The target was a cupin type-2 domain-containing protein from Trichoderma gamsii.

Target sequence: MPNSESVPSLLNSFTDKWSPRLVVAINDHHVKVAKIDGEFIWHAHPNSDELFYLLEGKLTIELEGHDDVAMQVGDMFVVPKGVRHRPVAEEASIMMIEHESTINTGDETSSDRTIQVKDARRQY

Starting minibinder sequence: GSPEEEFERTLRDLRRDYEEYMKRLYGRPDFSEESEQQAENMRIQFEQLLQEQEEAFEEYLREQQ

Computed backbone of the complex, before any changes:
Amino acid sequence: MPNSESVPSLLNSFTDKWSPRLVVAINDHHVKVAKIDGEFIWHAHPNSDELFYLLEGKLTIELEGHDDVAMQVGDMFVVPKGVRHRPVAEEASIMMIEHESTINTGDETSSDRTIQVKDARRQY
Amino acid sequence: GSPEEEFERTLRDLRRDYEEYMKRLYGRPDFSEESEQQAENMRIQFEQLLQEQEEAFEEYLREQQ
């Protein structure tokens, strides 16, 4: 039997921004926590919904074509698949629930190989 | 536009937003070792977003036949 996981303890164990940490997996979904500050990149997840849960700080989810979602601590919000959005935070701690395939390929390969090359390349 | 054009625009927009973020971060007067870590973390997020878009588009192409 696995042990319970403490979200407050995990959040207290790191200070990095934009570096999600896996808390638990349930079926084919991951529960992650992150510290975020400032504006992220406008993006969409083409094949999966993404849940945001605000634990601390301030978070607004900007949505293309829709009103912004100003979250209060304790709010959950699901960004539907295909919807372009941008999290905008002020010293926020968040939980994210997302399908295991959403960002999974980065764990094995992206940290080592593609980073320096991509920084030098022109966009399409 | 076409799905190919929308895919290319999506990649271009992702790169533009990433480059703007990095410009702001590296331009901070208090740039530090923490700033370097934040830059690395954001780069990883950006690369994962790019890869996700590419994989989704490749799947779309496979399903067209």
């Amino acid at each position: 039997m696995p042990n319970s996981e403490s979200v407050p303890s995990l959040l207290n164990s790191f200070t990095d921004k934009w570096s999600p940490r896996l808390v638990v997996a349930i079926n084919d979904h991951h529960v992650k926590v992150a510290k975020i500050d400032g504006e992220f990149i406008w993006h969409a997840h083409p094949n999966s919904d993404e849940l945001f849960y605000l634990l601390e700080g301030k978070l607004t989810i900007e949505l293309e074509g829709h009103d912004d979602v100003a979250m209060q601590v304790g709010d959950m919000f699901v960004v539907p698949k295909g919807v372009r959005h941008r999290p905008v935070a002020e010293e926020a701690s968040i939980m994210m629930i997302e399908h295991e395939s959403t960002i999974n390929t980065g764990d094995e390969t992206s940290s080592d190989r593609t980073i320096q090359v991509k920084d030098a390349r022109r966009q399409y | 536009g076409s799905p190919e054009e929308e895919f290319e625009r999506t990649l271009r927009d992702l790169r533009r937003d990433y480059e703007e973020y990095m410009k702001r971060l590296y331009g901070r007067p208090d740039f530090s070792e923490e700033s370097e870590q934040q830059a690395e973390n954001m780069r990883i997020q950006f690369e994962q977003l790019l890869q996700e878009q590419e994989e989704a588009f490749e799947e779309y192409l496979r399903e067209q036949q």

All structures and binding outcomes described here were predicted computationally rather than measured.

## Mutant 1

The E6R + L14E + Q45L change seemed to hurt predicted binding. Binder position 6 stayed clear of the target, while L45 kept the glutamine's contacts with target P20 and F40 and added W18. However, the binder shifted and its M42 lost target I41. Placing charged E14 beside target I41 and W42 may have been costly.

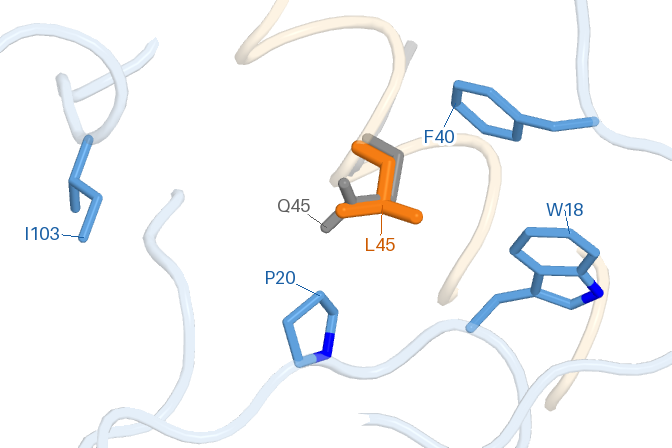
Q45L near target W18, P20, F40 and I103, with the old side chain gray, the new one orange and target residues blue. In every panel, a dashed line is a polar contact in that particular model; the description keeps to bonds found in a majority of the models.

## Mutant 2

In the E8M + R12H + R15Q + L50E variant, predicted binding was about as strong as in the current lead, the starting design. Of these binder residues, only R15 had even grazed the target, at R121. Their distance from the interface probably explained the tolerance, although the binder did shift.

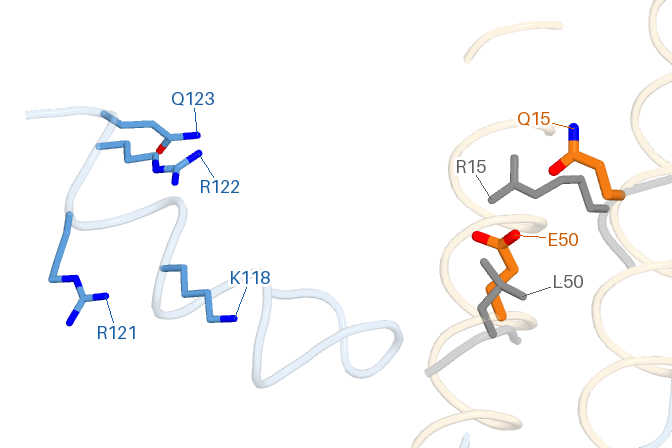
R15Q and L50E near target K118, R121, R122 and Q123.

## Mutant 3

Introducing E8H + L14Q + L49Y was predicted to lower binding sharply, and the complex could not be modelled reliably. Binder L49 had nestled against target F40 and H43, where a bulky tyrosine may not have fitted. The polar replacement at binder position 14 could also have contributed.

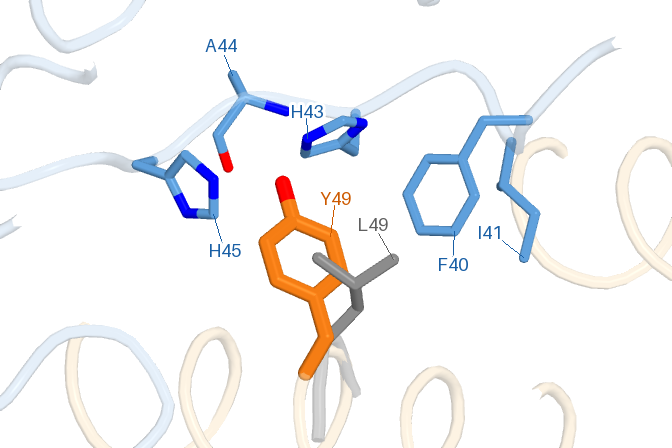
L49Y, overlaid on the lead's pose, near target F40, I41, H43, A44 and H45.

## Mutant 4

The Y21M + E40W + L49A change appeared very harmful to predicted binding, leaving no dependable placement. Binder Y21 had only brushed target W18 and E39, and binder E40 had no lasting contact. Alanine at 49 probably left a gap against target F40 and H43, suggesting that this site needed a side chain of intermediate size.

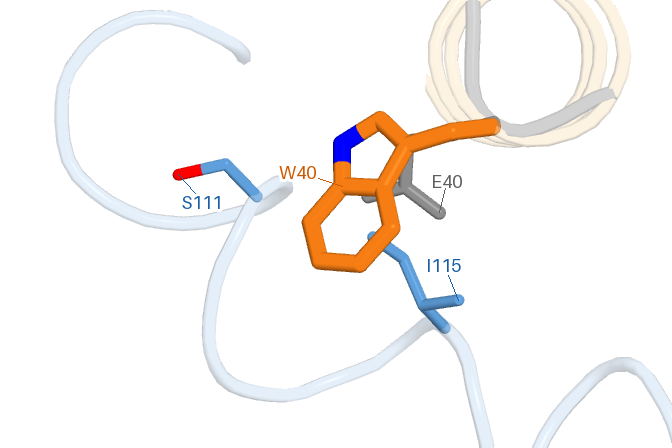
E40W, overlaid on the lead's pose, near target S111 and I115.

## Mutant 5

In the R16Y + Y18R + E52D variant, predicted binding was far weaker than in the current lead, with no trustworthy complex. Binder R16 had been free, but Y18 had rested against target I41, a poor partner for arginine. Binder E52 had hydrogen-bonded to target H45 and touched P46 and T102, a span that aspartate might not have covered.

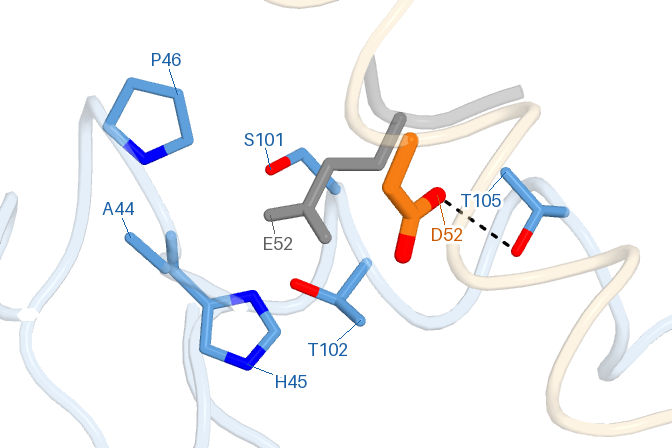
E52D near target A44, H45, P46, S101, T102 and T105.

## Mutant 6

Introducing R12Y + E40L + E47Y + L50I was predicted to leave binding essentially intact. None of the original residues had steadily touched the target, and only the new Y47 skimmed it, at D119. Binder L14 and R15 gained contacts with target H43 and Y124, respectively, perhaps offset by binder R16 approaching the similarly charged target R84.

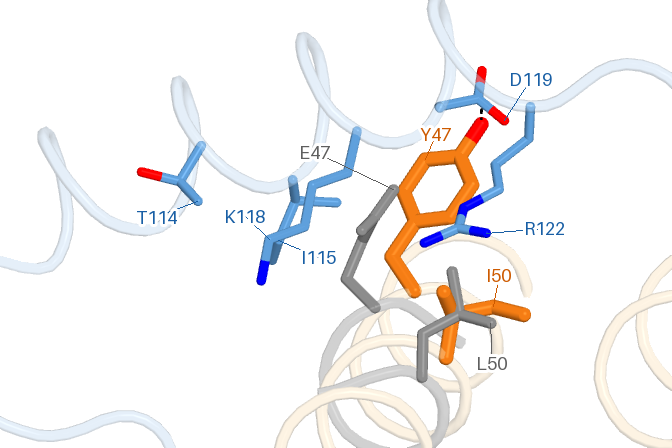
E47Y and L50I near target T114, I115, K118, D119 and R122.

## Mutant 7

The F46M + E52T + A56D change seemed to hurt predicted binding badly, and no convincing complex emerged. Binder F46 had only grazed target I41. Threonine at 52 was probably too short to preserve the hydrogen bond to target H45, and aspartate put a charge where binder A56 had met the nonpolar ring of target P46.

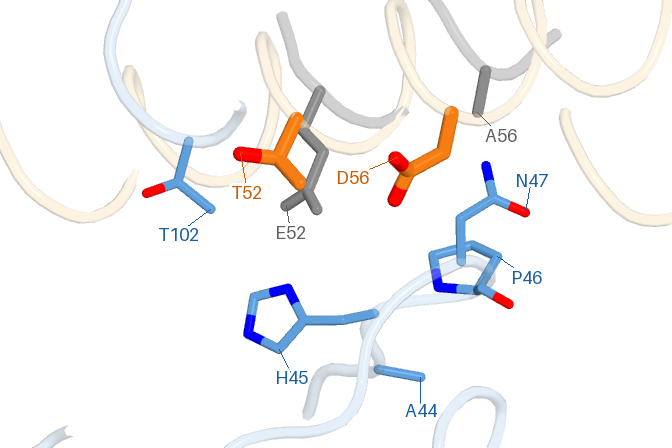
E52T and A56D near target A44, H45, P46, N47 and T102.

## Mutant 8

In the D17E + Q37M + E47G + E52D variant, predicted binding was weaker than in the current lead. Binder D52 kept the hydrogen bond to target H45 but lost the packing against H45, P46 and T102, suggesting that glutamate's length mattered. Glycine at 47 may also have loosened the second helix.

Binder E17 settled against target I41 and W42, and M37 still met target D16. In the shifted complex, binder Q53 and E59 gained target P46 and N47, respectively, but binder Y18 lost target I41.

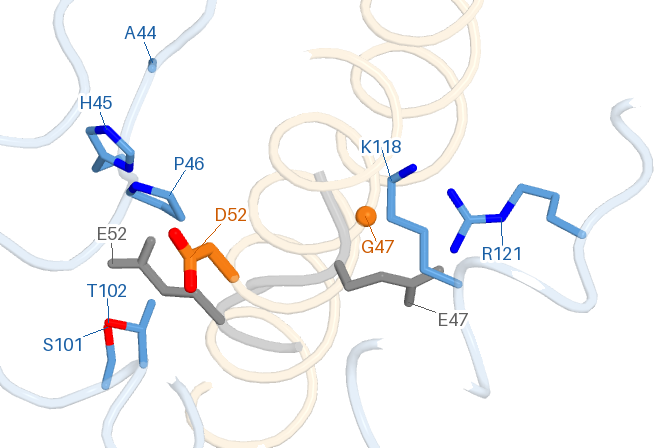
E52D and E47G near target A44, H45, P46, S101, T102, K118 and R121.

## Mutant 9

Introducing E8W + D17K + L49Y + E52W was predicted to reduce binding greatly, and the binder could not be placed with confidence. Large aromatics at binder positions 49 and 52, one helical turn apart, may have crowded the target loop around H43 and H45. Tryptophan also removed the carboxylate that had bonded to target H45.

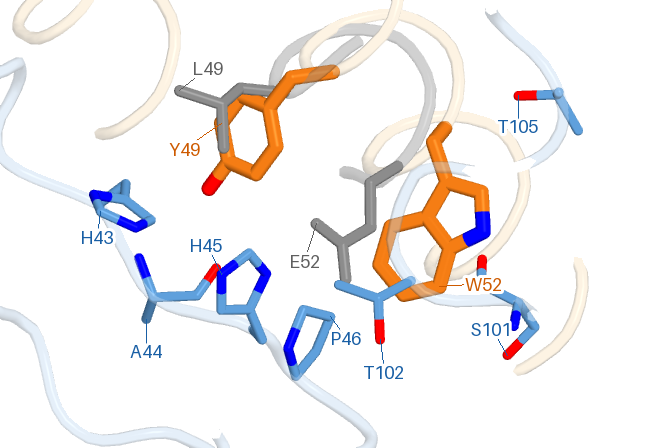
L49Y and E52W, overlaid on the lead's pose, near target H43, A44, H45, P46, S101, T102 and T105.

## Mutant 10

The D17S + Q45L + F46Y + Y60W change seemed to help predicted binding, and this mutant became the current lead. Where binder D17 had only brushed target I41 and W42, S17 fitted against I41 and hydrogen-bonded to the W42 backbone. Binder L45 added target W18 to P20 and F40, a nonpolar patch suited to leucine. Binder Y46 engaged target I41 more firmly than phenylalanine had, while W60 stayed clear.

The binder shifted, bringing its L14 against target H43 and its Q53 against target P46. Q45L had also appeared in the weaker mutant 1, so its value could not be separated from that of its companions.

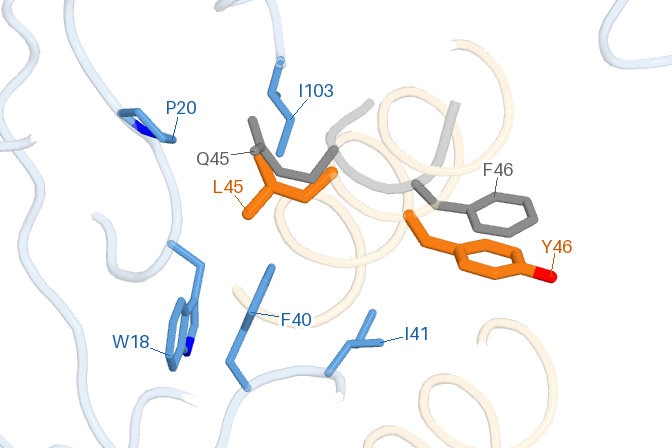
Q45L and F46Y near target W18, P20, F40, I41 and I103.

## Mutant 11

In the Y21A + Q53E + E55Q variant, predicted binding was stronger than in the current lead, which it replaced. Binder A21 gave up the tyrosine's hydrogen bond to target W18 and its packing against E39. Binder E53 kept target P46 but lost a hydrogen bond to the A44 backbone, and position 55 remained free. As the binder moved, its S17 gained packing against target W42 and its M42 lost target I41. These contacts, mostly losses, did not explain the improvement.

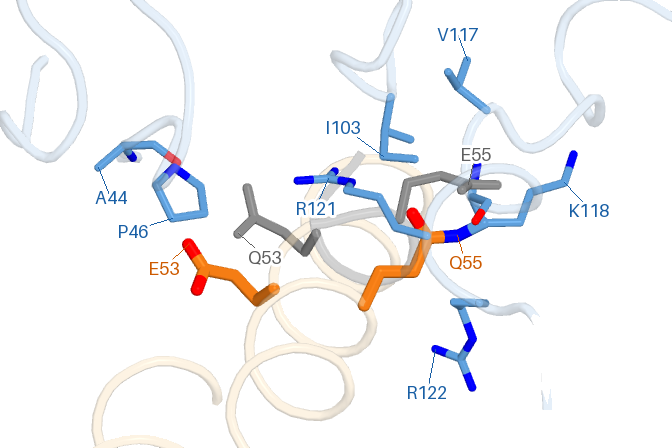
Q53E and E55Q near target A44, P46, I103, V117, K118, R121 and R122.

## Mutant 12

Introducing S17G + E34G + Y46K + E53H was predicted to weaken binding severely, with no reliable complex. The replacements removed the binder serine bonded to target W42, the glutamate paired with target K17, and the ring resting on target I41. The glycines may also have destabilized the helices, so the histidine beside target P46 could not be judged alone.

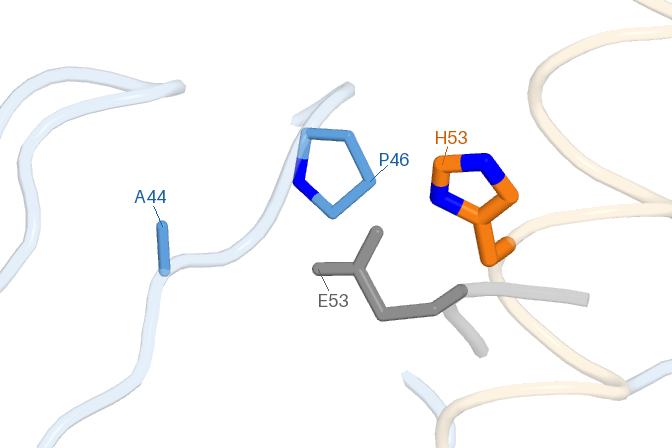
E53H, overlaid on the lead's pose, near target A44 and P46.

## Mutant 13

The S17E + L45Q + Q55R change appeared to damage predicted binding heavily, leaving the binder's position uncertain. Binder Q55 had been free, but the other replacements altered the close fit at target I41 and W42 and the nonpolar cover over target W18, P20 and F40. Both E17 and Q45 had been accommodated in earlier complexes, so their cost probably depended on context.

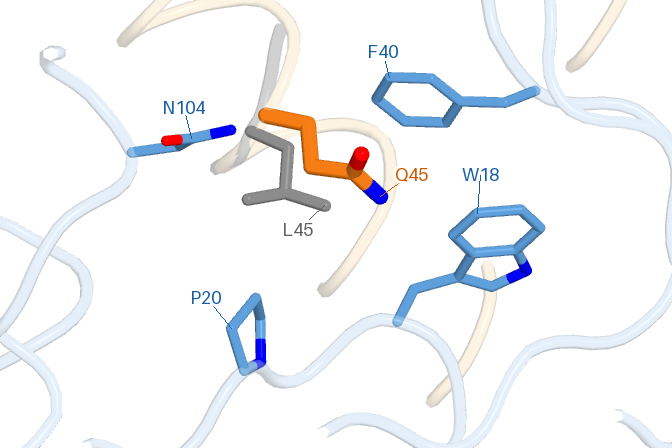
L45Q, overlaid on the lead's pose, near target W18, P20, F40 and N104.

## Mutant 14

In the N41V + L45R + E52S variant, predicted binding was much weaker than in the current lead, and no credible complex formed. Valine could not reproduce the hydrogen bond from binder N41 to the target K17 backbone. Arginine brought charge to the nonpolar patch at target F40, and serine probably fell short of target H45.

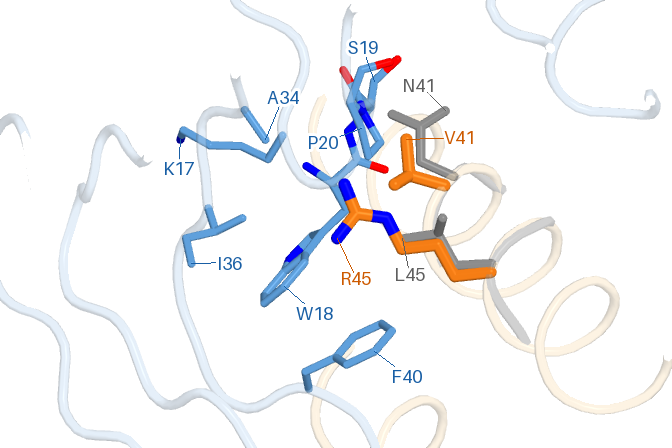
L45R and N41V, overlaid on the lead's pose, near target K17, W18, S19, P20, A34, I36 and F40.

## Mutant 15

Introducing Q48R + E52D + A56L was predicted to lower binding substantially. Binder R48 kept target I103 and added T105, and L56 still met target P46. Binder D52, however, lost target H45 and P46 and merely grazed T102 and I103. The shift also separated binder E34 from target K17 and binder E53 from target P46. Shortening residue 52 was again a plausible cause.

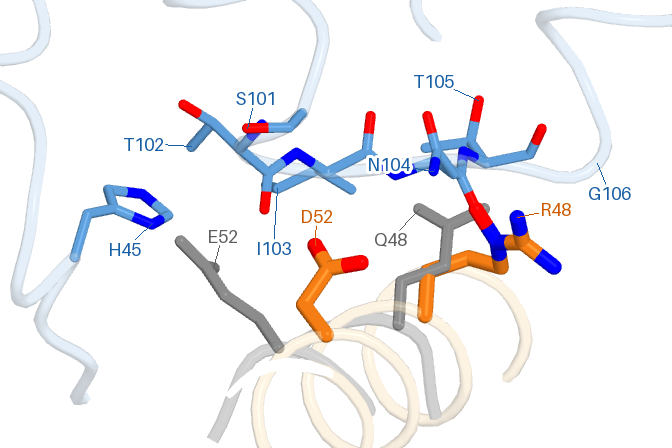
Q48R and E52D near target H45, S101, T102, I103, N104, T105 and G106.

## Mutant 16

The S17K + Q37W + N41G + Q48V change seemed to hurt predicted binding greatly, giving no dependable model. Binder S17 and N41, which had hydrogen-bonded to the target backbone at W42 and K17, respectively, were both removed, probably at considerable cost. Binder Q48 had leaned on target I103, whereas Q37 had only skimmed target D16.

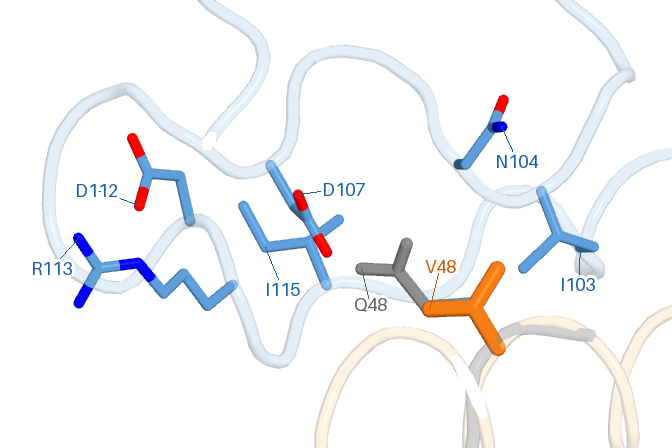
Q48V, overlaid on the lead's pose, near target I103, N104, D107, D112, R113 and I115.

## Mutant 17

In the Q37E + N41E + I44Y + Q55L variant, predicted binding was far weaker than in the current lead. Binder positions 44 and 55 stayed free. Binder E41 touched target W18 and S19 but lost the hydrogen bond to the K17 backbone, since a carboxylate lacks asparagine's donor group. Both new glutamates lay near target D16, suggesting charge repulsion.

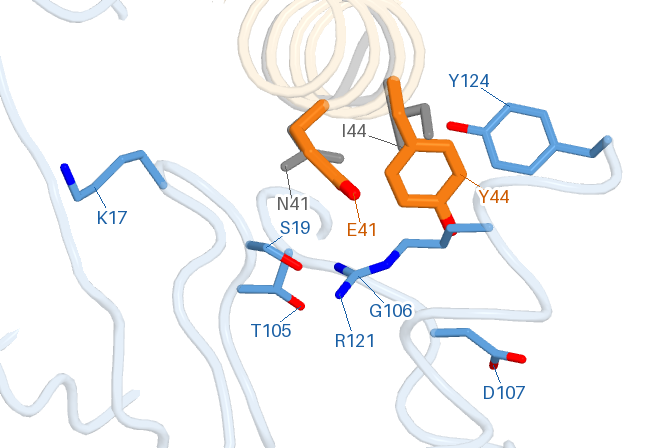
N41E and I44Y near target K17, S19, T105, G106, D107, R121 and Y124.

## Mutant 18

Introducing Q37I + N41Q + E52I was predicted to reduce binding steeply, and the complex was unresolved. Binder Q37 had offered little contact to lose. Glutamine at 41 retained an amide but may have overshot the target K17 backbone, while isoleucine at 52 could not hydrogen-bond to target H45.

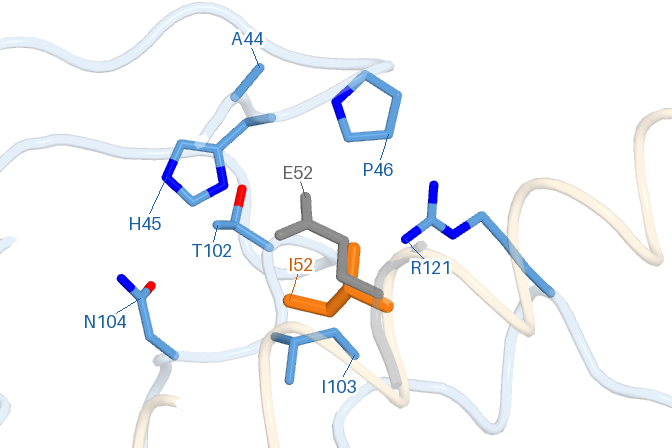
E52I, overlaid on the lead's pose, near target A44, H45, P46, T102, I103, N104 and R121.

## What the predictions favored

Mutant 11 was the best design, carrying D17S + Y21A + Q45L + F46Y + Q53E + E55Q + Y60W. It had a confidently modelled interface and was predicted to bind far better than the starting design.

Final sequence: GSPEEEFERTLRDLRRSYEEAMKRLYGRPDFSEESEQQAENMRILYEQLLQEEEQAFEEWLREQQ

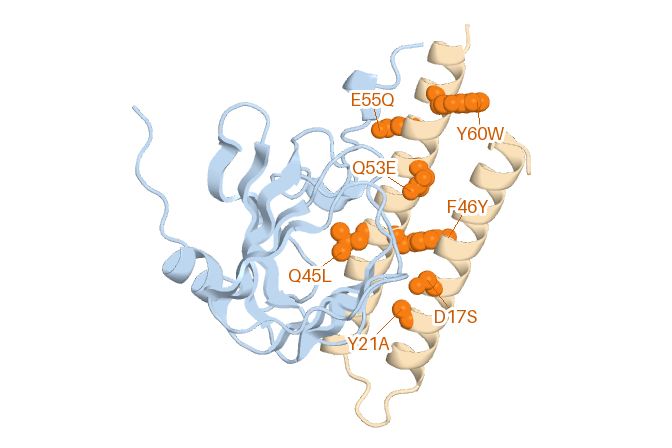
The final complex, with the target pale blue, the binder pale orange and side chains differing from the start as orange spheres.

The predictions favored a nonpolar core, with binder M42, L45 and L49 covering target W18, P20, F40, I41 and H43, and binder Y18 and Y46 flanking target I41. Around it, they favored polar side chains of the appropriate length: binder S17 for the target W42 backbone, N41 for the K17 backbone, and E52 for H45. Binder R24 and E34 added salt bridges to target E39 and K17, while binder positions 8, 12, 15, 40, 47 and 50 tolerated some variation.

Because replacements always came in groups, individual preferences remained inferences. The predictions argued against replacing binder N41, L49 or E52, putting charge into the nonpolar core, introducing glycine into the helices, and placing acidic side chains near target D16.